# Side-chain chemistry at a minibinder interface with a Lacal_2735 family protein

The target is a bacterial protein of the Lacal_2735 family, and the sequence used here may represent a single domain. Its binding site is largely helical, with nonpolar and aromatic side chains lying beside polar and charged ones.

Target sequence: MTKKQAEQFNKMRAALLRISKMYQTPAQLRKSSKSQFGLDYEEALEMTYENLQSEAAAAVKGVKEVQP

Starting minibinder, 94 residues: SIKEKVLEFLEELKKLVEEAMKEGLSQKEVKEFIEELIKSIDAFKARMKPKDKKYRKALKQIRFRFKYIKNNDDEDSLELLLRSVEFIEEKAKQ

In silico complex, binder last:
């Protein structure tokens, strides 16, 4: 594994960990969206979705398919 | 135009984050820095008109991301802030 490949792997791994743990669940957002974020529930869900998609897209940008 | 003002504001946020990245801030200082950025976002939002729905939403979204980053004590918090500004800049240009 090259140095570049290792850096890309770690970047992707970090993004997956944030996706899995950082953002609140829908149930949590129903309780917290107004008080914690100043958003209604549907806004908070939409923004969560967009954040997750953005994290994934950024993590895989420029990463090439590896042939076996 | 409101688009230009929002993009200028986002560029200012980006430069503040880039400067902070050079200073070796403690985790506590990073949290205080993020809170000041959130206050700046709130001040900008307060001056916007209700009709600026797209750009108001962009500011809500970056505020949403900054709150998460502040609460999660990540060693890469400043880098995550920078990527957040870049993400919202791209959306605002569209």
């Amino acid at each position: 594994m090259t140095k570049k490949q290792a850096e890309q792997f770690n970047k992707m791994r970090a993004a997956l960990l944030r996706i899995s743990k950082m953002y609140q669940t829908p149930a949590q957002l129903r309780k917290s969206s107004k008080s914690q974020f100043g958003l209604d529930y549907e806004e908070a869900l939409e923004m969560t979705y967009e954040n997750l998609q953005s994290e994934a897209a950024a993590a895989v940008k420029g990463v090439k398919e590896v042939q076996p | 135009s409101i688009k230009e003002k929002v993009l200028e504001f986002l560029e200012e946020l980006k430069k503040l984050v880039e400067e902070a990245m050079k200073e070796g801030l403690s985790q506590k200082e990073v949290k205080e820095f993020i809170e000041e950025l959130i206050k700046s976002i709130d001040a900008f939002k307060a001056r916007m008109k209700p009709k600026d729905k797209k750009y108001r939403k962009a500011l809500k979204q970056i505020r949403f991301r900054f709150k998460y980053i502040k609460n999660n004590d990540d060693e890469d918090s400043l880098e995550l802030l920078l990527r957040s500004v870049e993400f919202i800049e791209e959306k605002a240009k569209q």

All structures and binding effects described here are computed, and none has been measured.

The binder initially meets the target through helices 3 and 4 and the loop between them. Each design makes one or more replacements in the working design, meaning the best sequence so far, and is compared with it.

## Helices 3 and 4 and the connecting loop

The first design combines R83Q and F87P in helix 4. Binder R83 lies near the like charge of target R18, while F87 rests against target S54. The ranking is essentially unchanged, and the starting sequence stays. Q83 grazes target A58, P87 has no stable partner, and binder F64 gains contact with target N51. Either these positions contribute little, or relief of charge repulsion offsets the cost of a proline in a helix.

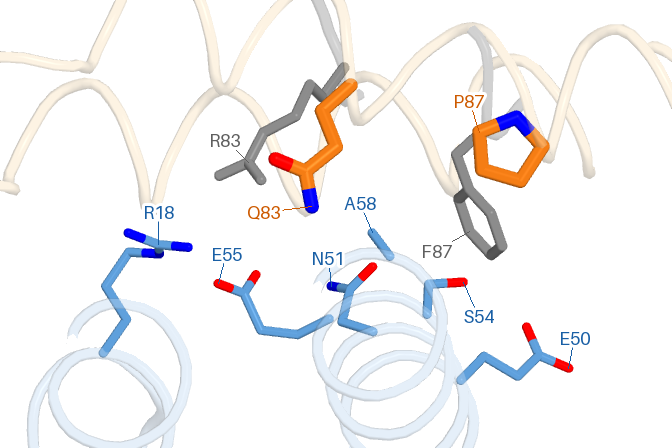
R83Q and F87P near target R18, S54 and A58, with old side chains in gray, new ones in orange and target residues in blue. The close-ups each come from a single predicted structure, whose polar contacts are dashed; a bond that most other predictions lack is treated as absent in the text.

K57I, R63Q and N71Q come next, all in helix 3. K57 forms a salt bridge with target E46, whereas R63 brushes target Q36 and F37, and N71 skims Q36. This design underperforms in silico and is set aside. I57 scarcely reaches target M47, Q63 has no lasting contact, Q71 remains marginal, and binder K60 loses its bridge to target E43. Lost charge pairing is the likeliest cause, although no replacement is isolated.

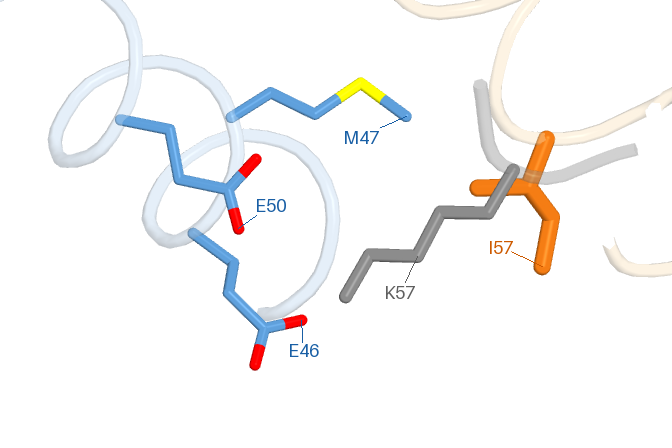
K57I beside target E46, M47 and E50.

Another design carries R65E, Y68D and D74S. R65 pairs with target E55, and loop residue D74 lightly touches target R18. Y68 lies against target M22, Y23, Q24 and F37 and hydrogen-bonds to the Q24 backbone. The variant ranks far lower and is dropped. It cannot be placed reliably on the target, plausibly because one new carboxylate would face E55 and another a largely nonpolar patch.

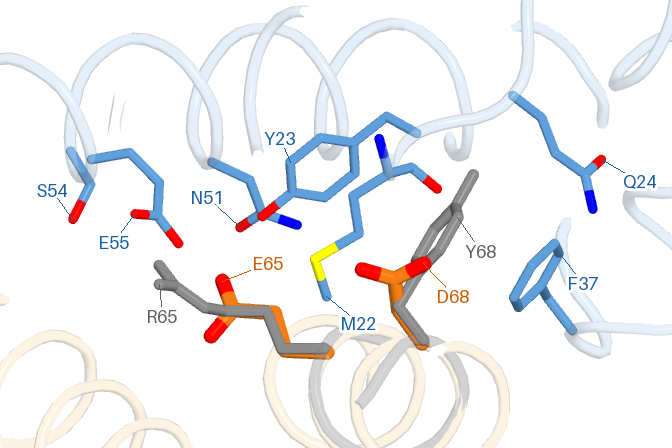
Y68D and R65E, overlaid on the working design's pose, near target M22, Y23, F37 and E55.

D74E alone lengthens the acidic loop residue at the fringe of target R18. Predicted affinity holds about level, and D74 is retained. E74 finds no steady partner, while binder R65 trades its bridge to target E55 for a hydrogen bond to N51. Extra reach here seems to offer little.

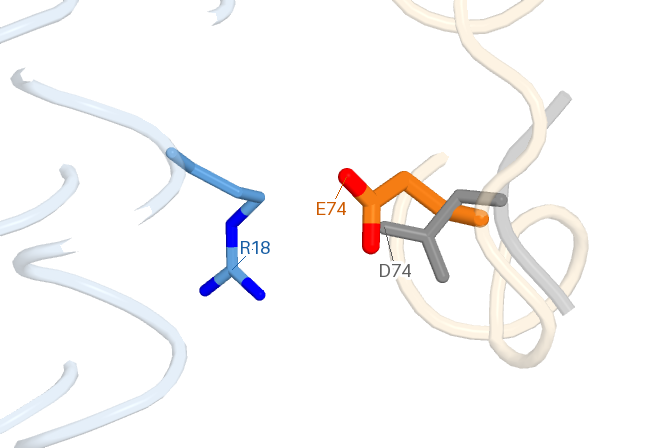
D74E and target R18.

## The central face of helix 3

F64Y adds a hydroxyl to a ring seated among target F37, L39, M47 and T48. The replacement is predicted to boost binding and enters the working design. Y64 keeps those neighbours, also reaches target Y23 and A44, and hydrogen-bonds to T48. In this sequence context, the gain may come from broader packing, the new polar contact, or both.

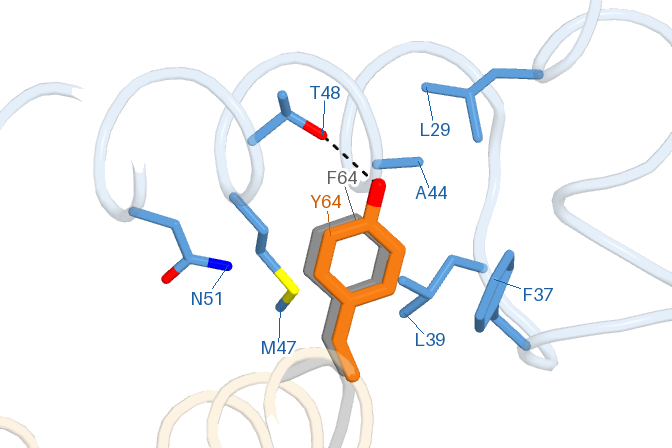
F64Y among target F37, L39, A44, M47 and T48.

K57R and Y68L then alter the lysine paired with target E46 and the tyrosine covering target M22, Y23, Q24 and F37. The pair outperforms the working design in silico, and both are carried forward. R57 bridges to target E46 and E50 and lies against M47. L68 keeps M22, Y23 and F37 but releases Q24. Binder Y64 also loses packing with target A44 and T48, and R65 a hydrogen bond to target S54. Arginine's broad charged group, spanning neighbouring glutamates, may outweigh these losses, though leucine could share the credit.

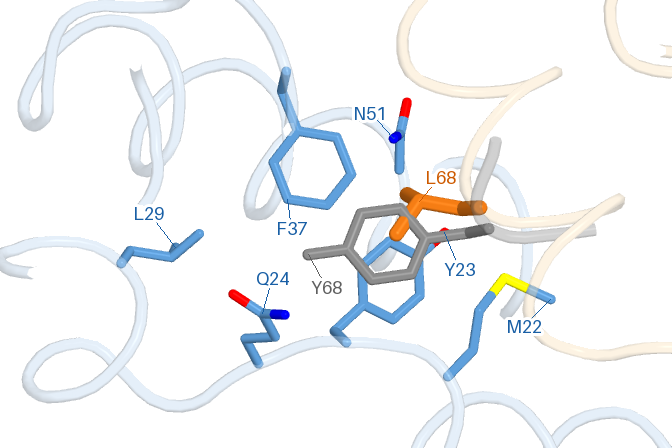
Y68L against target M22, Y23, Q24 and F37.

The next design joins K60R to Y64F. K60 touches target L39 and pairs with E43, while Y64 contacts target F37, L39 and M47 and hydrogen-bonds to T48. It ranks about the same, so neither replacement is adopted. R60 preserves the salt bridge and F64 the nonpolar contacts, while binder R65 shifts its hydrogen bond from target N51 to Y23. Conserving the charge and the ring appears sufficient, even without the bond to T48.

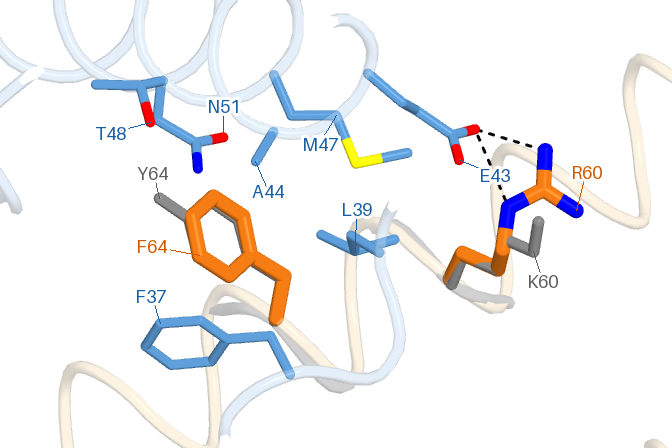
Y64F and K60R with target F37, L39, E43, M47 and T48.

R57E reverses the charge of the residue that engages target E46, E50 and M47. Predicted affinity decreases sharply, and R57 stays. No dependable binding arrangement emerges. Since this is the only replacement, repulsion from the target's glutamates is a persuasive explanation.

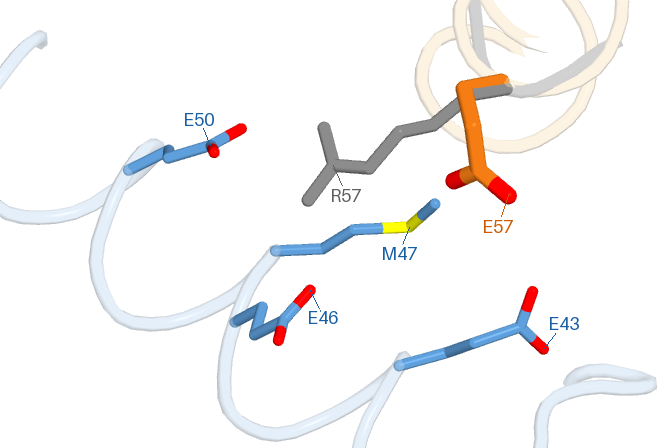
R57E, overlaid on the working design's pose, near target E43, E46, M47 and E50.

## Helices 3 and 4 along the target's central residues

Q61R, K67R and K91A are introduced together. Q61 rests on target M47 and hydrogen-bonds to E50 and N51. K67 contacts target F37 and the Q36 backbone, and K91 pairs with target E50. The combination ranks lower and is not kept. R61 adds a salt bridge to E50 and a hydrogen bond to target S54, but R67 loses the backbone bond, A91 disengages, and binder R65 leaves N51. The gains at position 61 apparently fail to repay what is disturbed elsewhere.

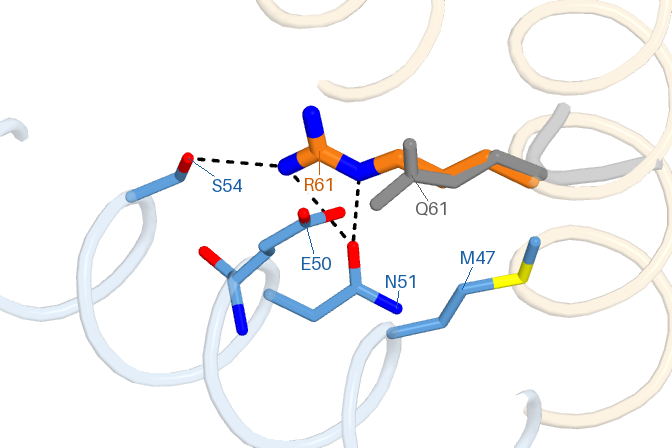
Q61R beside target M47, E50, N51 and S54.

Y64W and R83Q enlarge the ring bonded to target T48 and neutralize the charge near target R18. Together they are predicted to diminish binding greatly, and both are discarded. W64 touches a wider surface, including target L29 and A44, but lacks the hydrogen bond, and Q83 meets target A58. Binder L68 loses target F37, and R65 its bond to target N51. Because R83Q appeared earlier in a neutral design, suspicion falls on tryptophan, whose bulk may displace its neighbours.

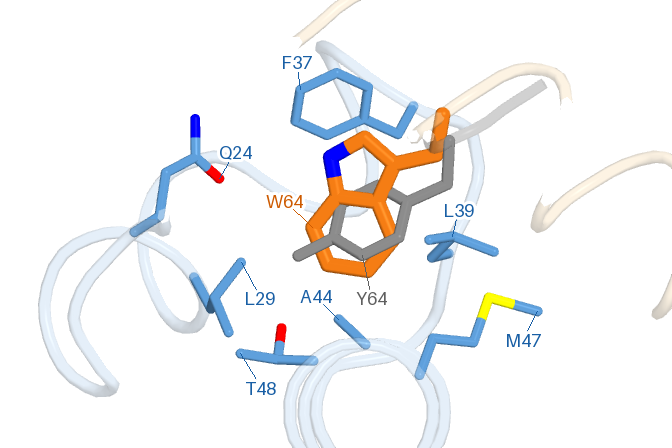
Y64W among target L29, F37, L39, A44, M47 and T48.

R57W, R65V and L68I replace, respectively, the partner of target E46 and E50, the residue bonded to target N51, and the leucine on target M22, Y23 and F37. The design underperforms severely in silico and is abandoned. Its placement is too uncertain to assign contacts. Removing positive charges opposite an acidic surface probably matters, and the β-branched valine and isoleucine may also suit the helix poorly.

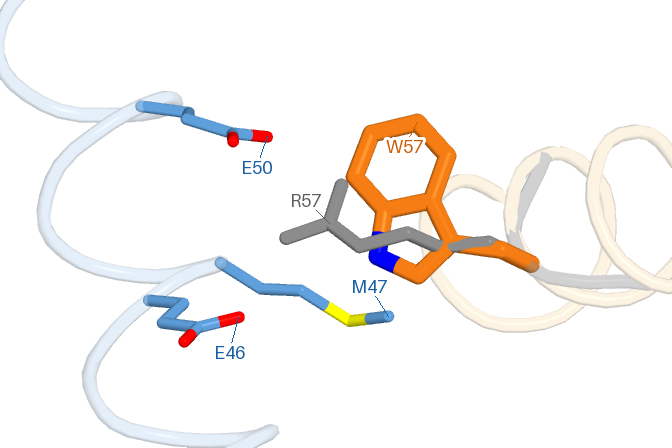
R57W, overlaid on the working design's pose, beside target E46, M47 and E50.

Q61V, L80I and F87W change the glutamine bonded to target E50 and N51, along with the helix 4 residues resting on target R18 and S54. Predicted affinity decreases, leaving the working design as it is. V61 retains only M47, I80 still meets R18, and W87 spreads across E50, N51 and S54, hydrogen-bonding to the last. Binder K60 slips off target L39. The larger ring may not compensate for glutamine's lost hydrogen bonds.

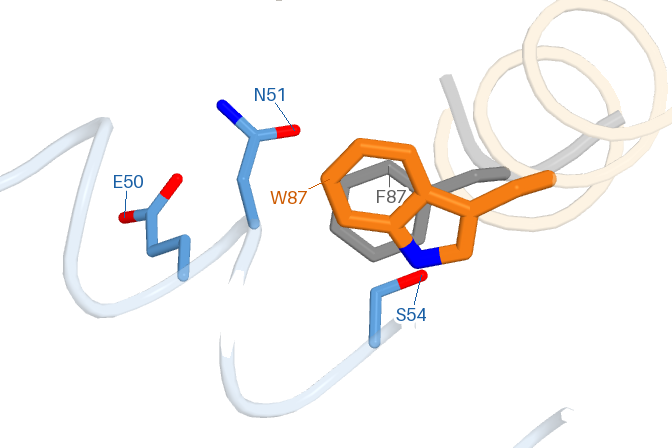
F87W near target E50, N51 and S54.

## The charged flanks and the loop

K60R, R65K and D76L involve the lysine at target L39 and E43, the arginine at target N51, and a loop aspartate with no persistent target contact. This design ranks far higher and becomes the working design. R60 keeps the same partners, K65 forms a salt bridge with target E55, and L76 remains unengaged. Nearby, binder E75 now packs and pairs with target R18, and L80 reaches target M22. K60R was earlier part of a neutral design, so the new bridges and a possible resettling of the loop are likelier explanations, but the individual contributions are unresolved.

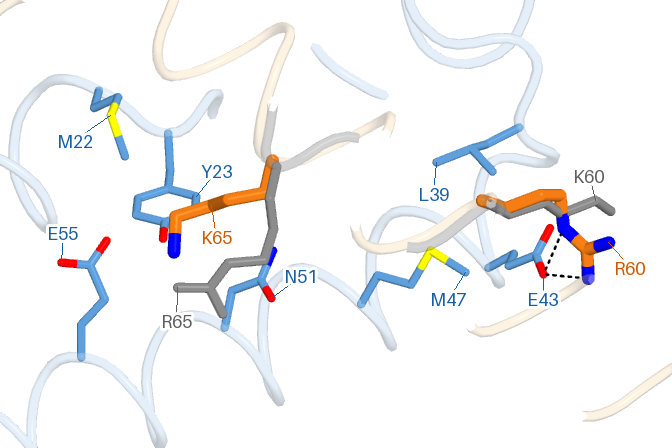
K60R and R65K with target L39, E43, N51 and E55.

L80G removes the helix 4 side chain lying on target R18 and M22. It is predicted to diminish binding, so leucine remains. G80 makes no lasting contact and the bridge from binder E75 to R18 disappears, although binder K65 gains M22 and N72 bonds to the backbone of target K21. Glycine probably costs both packing and helix stability.

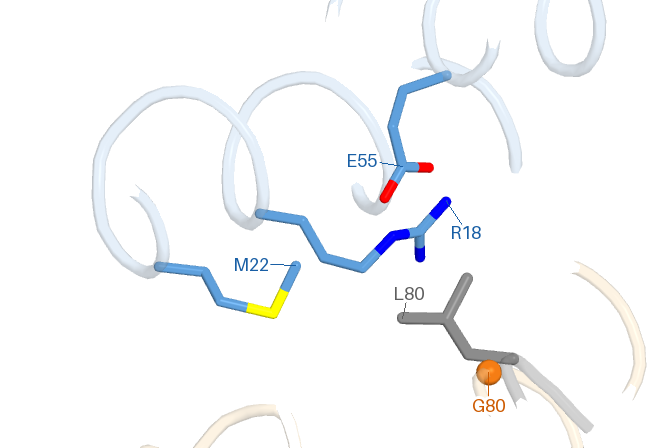
L80G near target R18, M22 and E55.

R57T puts a short, neutral side chain in place of the arginine spanning target E46, M47 and E50. The result ranks far lower and is rejected. T57 only grazes M47, the salt bridges vanish, and binder Q61 loses its hydrogen bond to target N51. Taken with R57E, this suggests that avoiding repulsion is not enough and that the position needs a long, positive side chain.

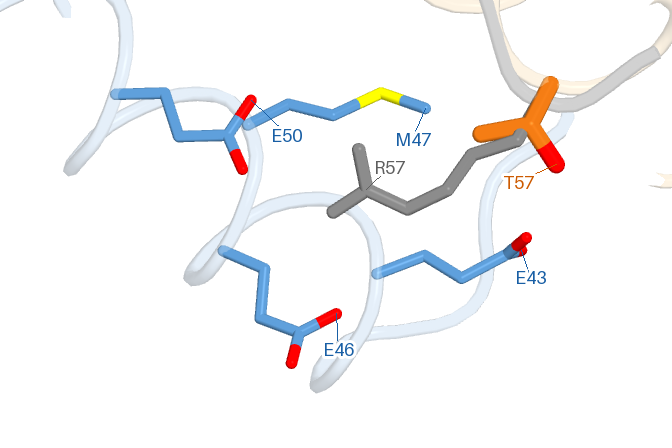
R57T beside target E43, E46, M47 and E50.

## The surface around target F37 and L39

Y64L, N72V and K91R alter the ring amid target F37, L39, M47 and T48, the loop contact with target M22, and a salt bridge to target E50. Predicted affinity decreases steeply, and none is retained. L64 keeps nonpolar contacts without the T48 bond, V72 still meets M22, and R91 has no steady partner. Binder E75 separates from target R18, and L80 from M22. Leucine may fill the site less well than a flat ring, but the losses elsewhere could matter as much.

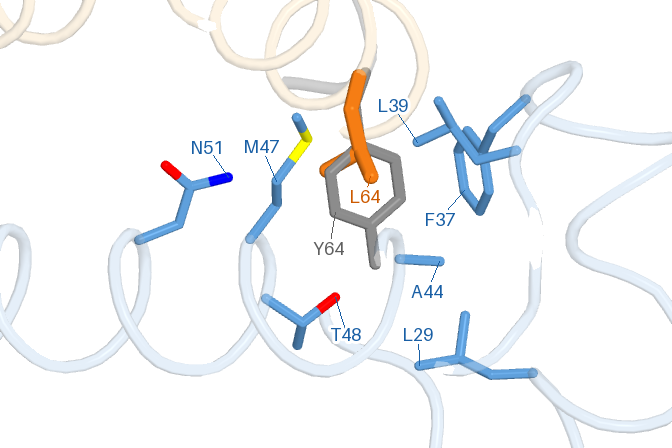
Y64L among target F37, L39, A44, M47 and T48.

R60E, R63Y and K67L all lie in helix 3. R60 engages target L39 and E43, R63 skims target F37, and K67 contacts F37 and the target's Q36 backbone. In silico the design underperforms by a wide margin and is not adopted. E60 loses the salt bridge, Y63 stays peripheral, and L67 keeps only F37. The binder loop also lets go of target M22 and R18. Negative charge near E43 is a likely contributor, perhaps compounded by the missing backbone bond.

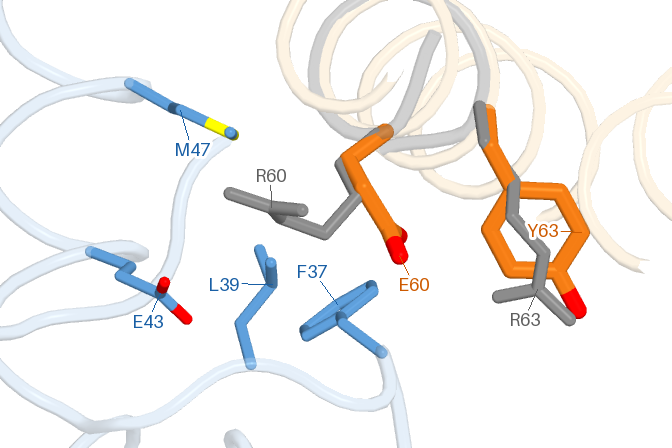
R60E and R63Y near target F37, L39, E43 and M47.

Y64F, now on its own, removes the hydroxyl bonded to target T48. Predicted binding is about the same, and tyrosine stays. F64 still contacts target F37, L39 and M47, while binder K65 gains target Y23 and I69 gains target M22. The hydroxyl seems dispensable in this background, and the contacts do not fully explain why it helped earlier.

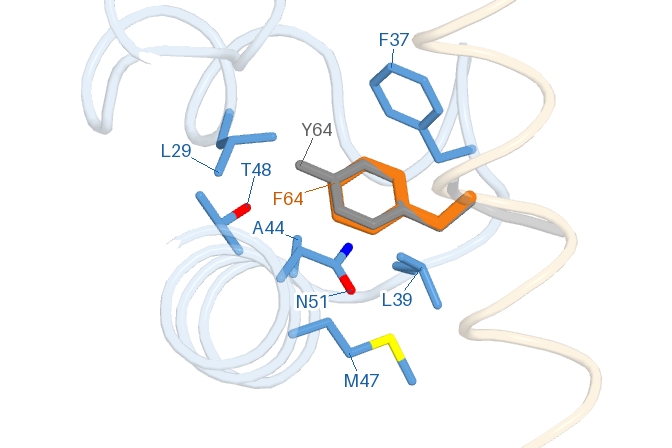
Y64F among target F37, L39, M47 and T48.

## The interface as a whole

The best design carries K57R, K60R, F64Y, R65K, Y68L and D76L. It ranks far higher than the starting sequence, and its interface is predicted with confidence.

Final sequence: SIKEKVLEFLEELKKLVEEAMKEGLSQKEVKEFIEELIKSIDAFKARMKPKDKKYRRALRQIRYKFKLIKNNDDELSLELLLRSVEFIEEKAKQ

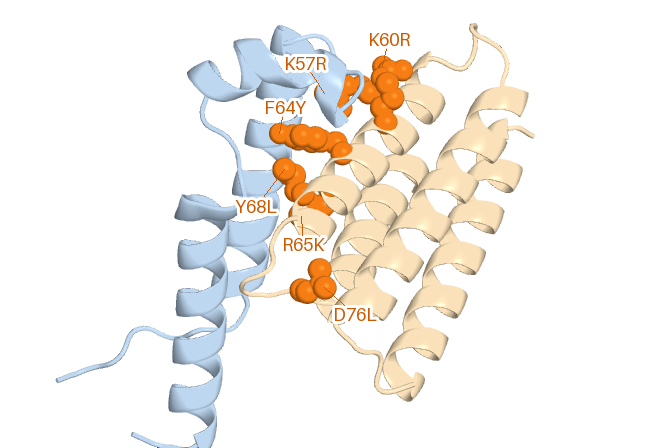
The final complex, with the target in pale blue, the binder in pale orange and side chains that differ from the start as orange spheres.

The predictions favor a binder whose helix 3 sets long, positive side chains against the target's glutamates: R57 at E46 and E50, arginine or lysine at position 60 for E43, and K65 at E55. The evidence is most direct for position 57. They also favor tyrosine or phenylalanine at binder position 64, against target F37, L39 and M47, with leucine at 68 accommodated on target M22, Y23 and F37. Around this centre, binder L80 covers target R18 and M22. The hydrogen bonds of binder Q61 and K67 and the salt bridges of E75 and K91 appear worth preserving, although none is tested alone.

The predictions disfavor acidic or short neutral residues at binder position 57 and glycine at 80. With less certainty, because the replacements come in groups, they also disfavor acids at 60, 65 and 68, nonpolar residues at 57, and tryptophan or leucine at 64. A bulkier side chain that touches more of the target does not reliably raise predicted affinity, particularly when neighbouring contacts are lost in exchange.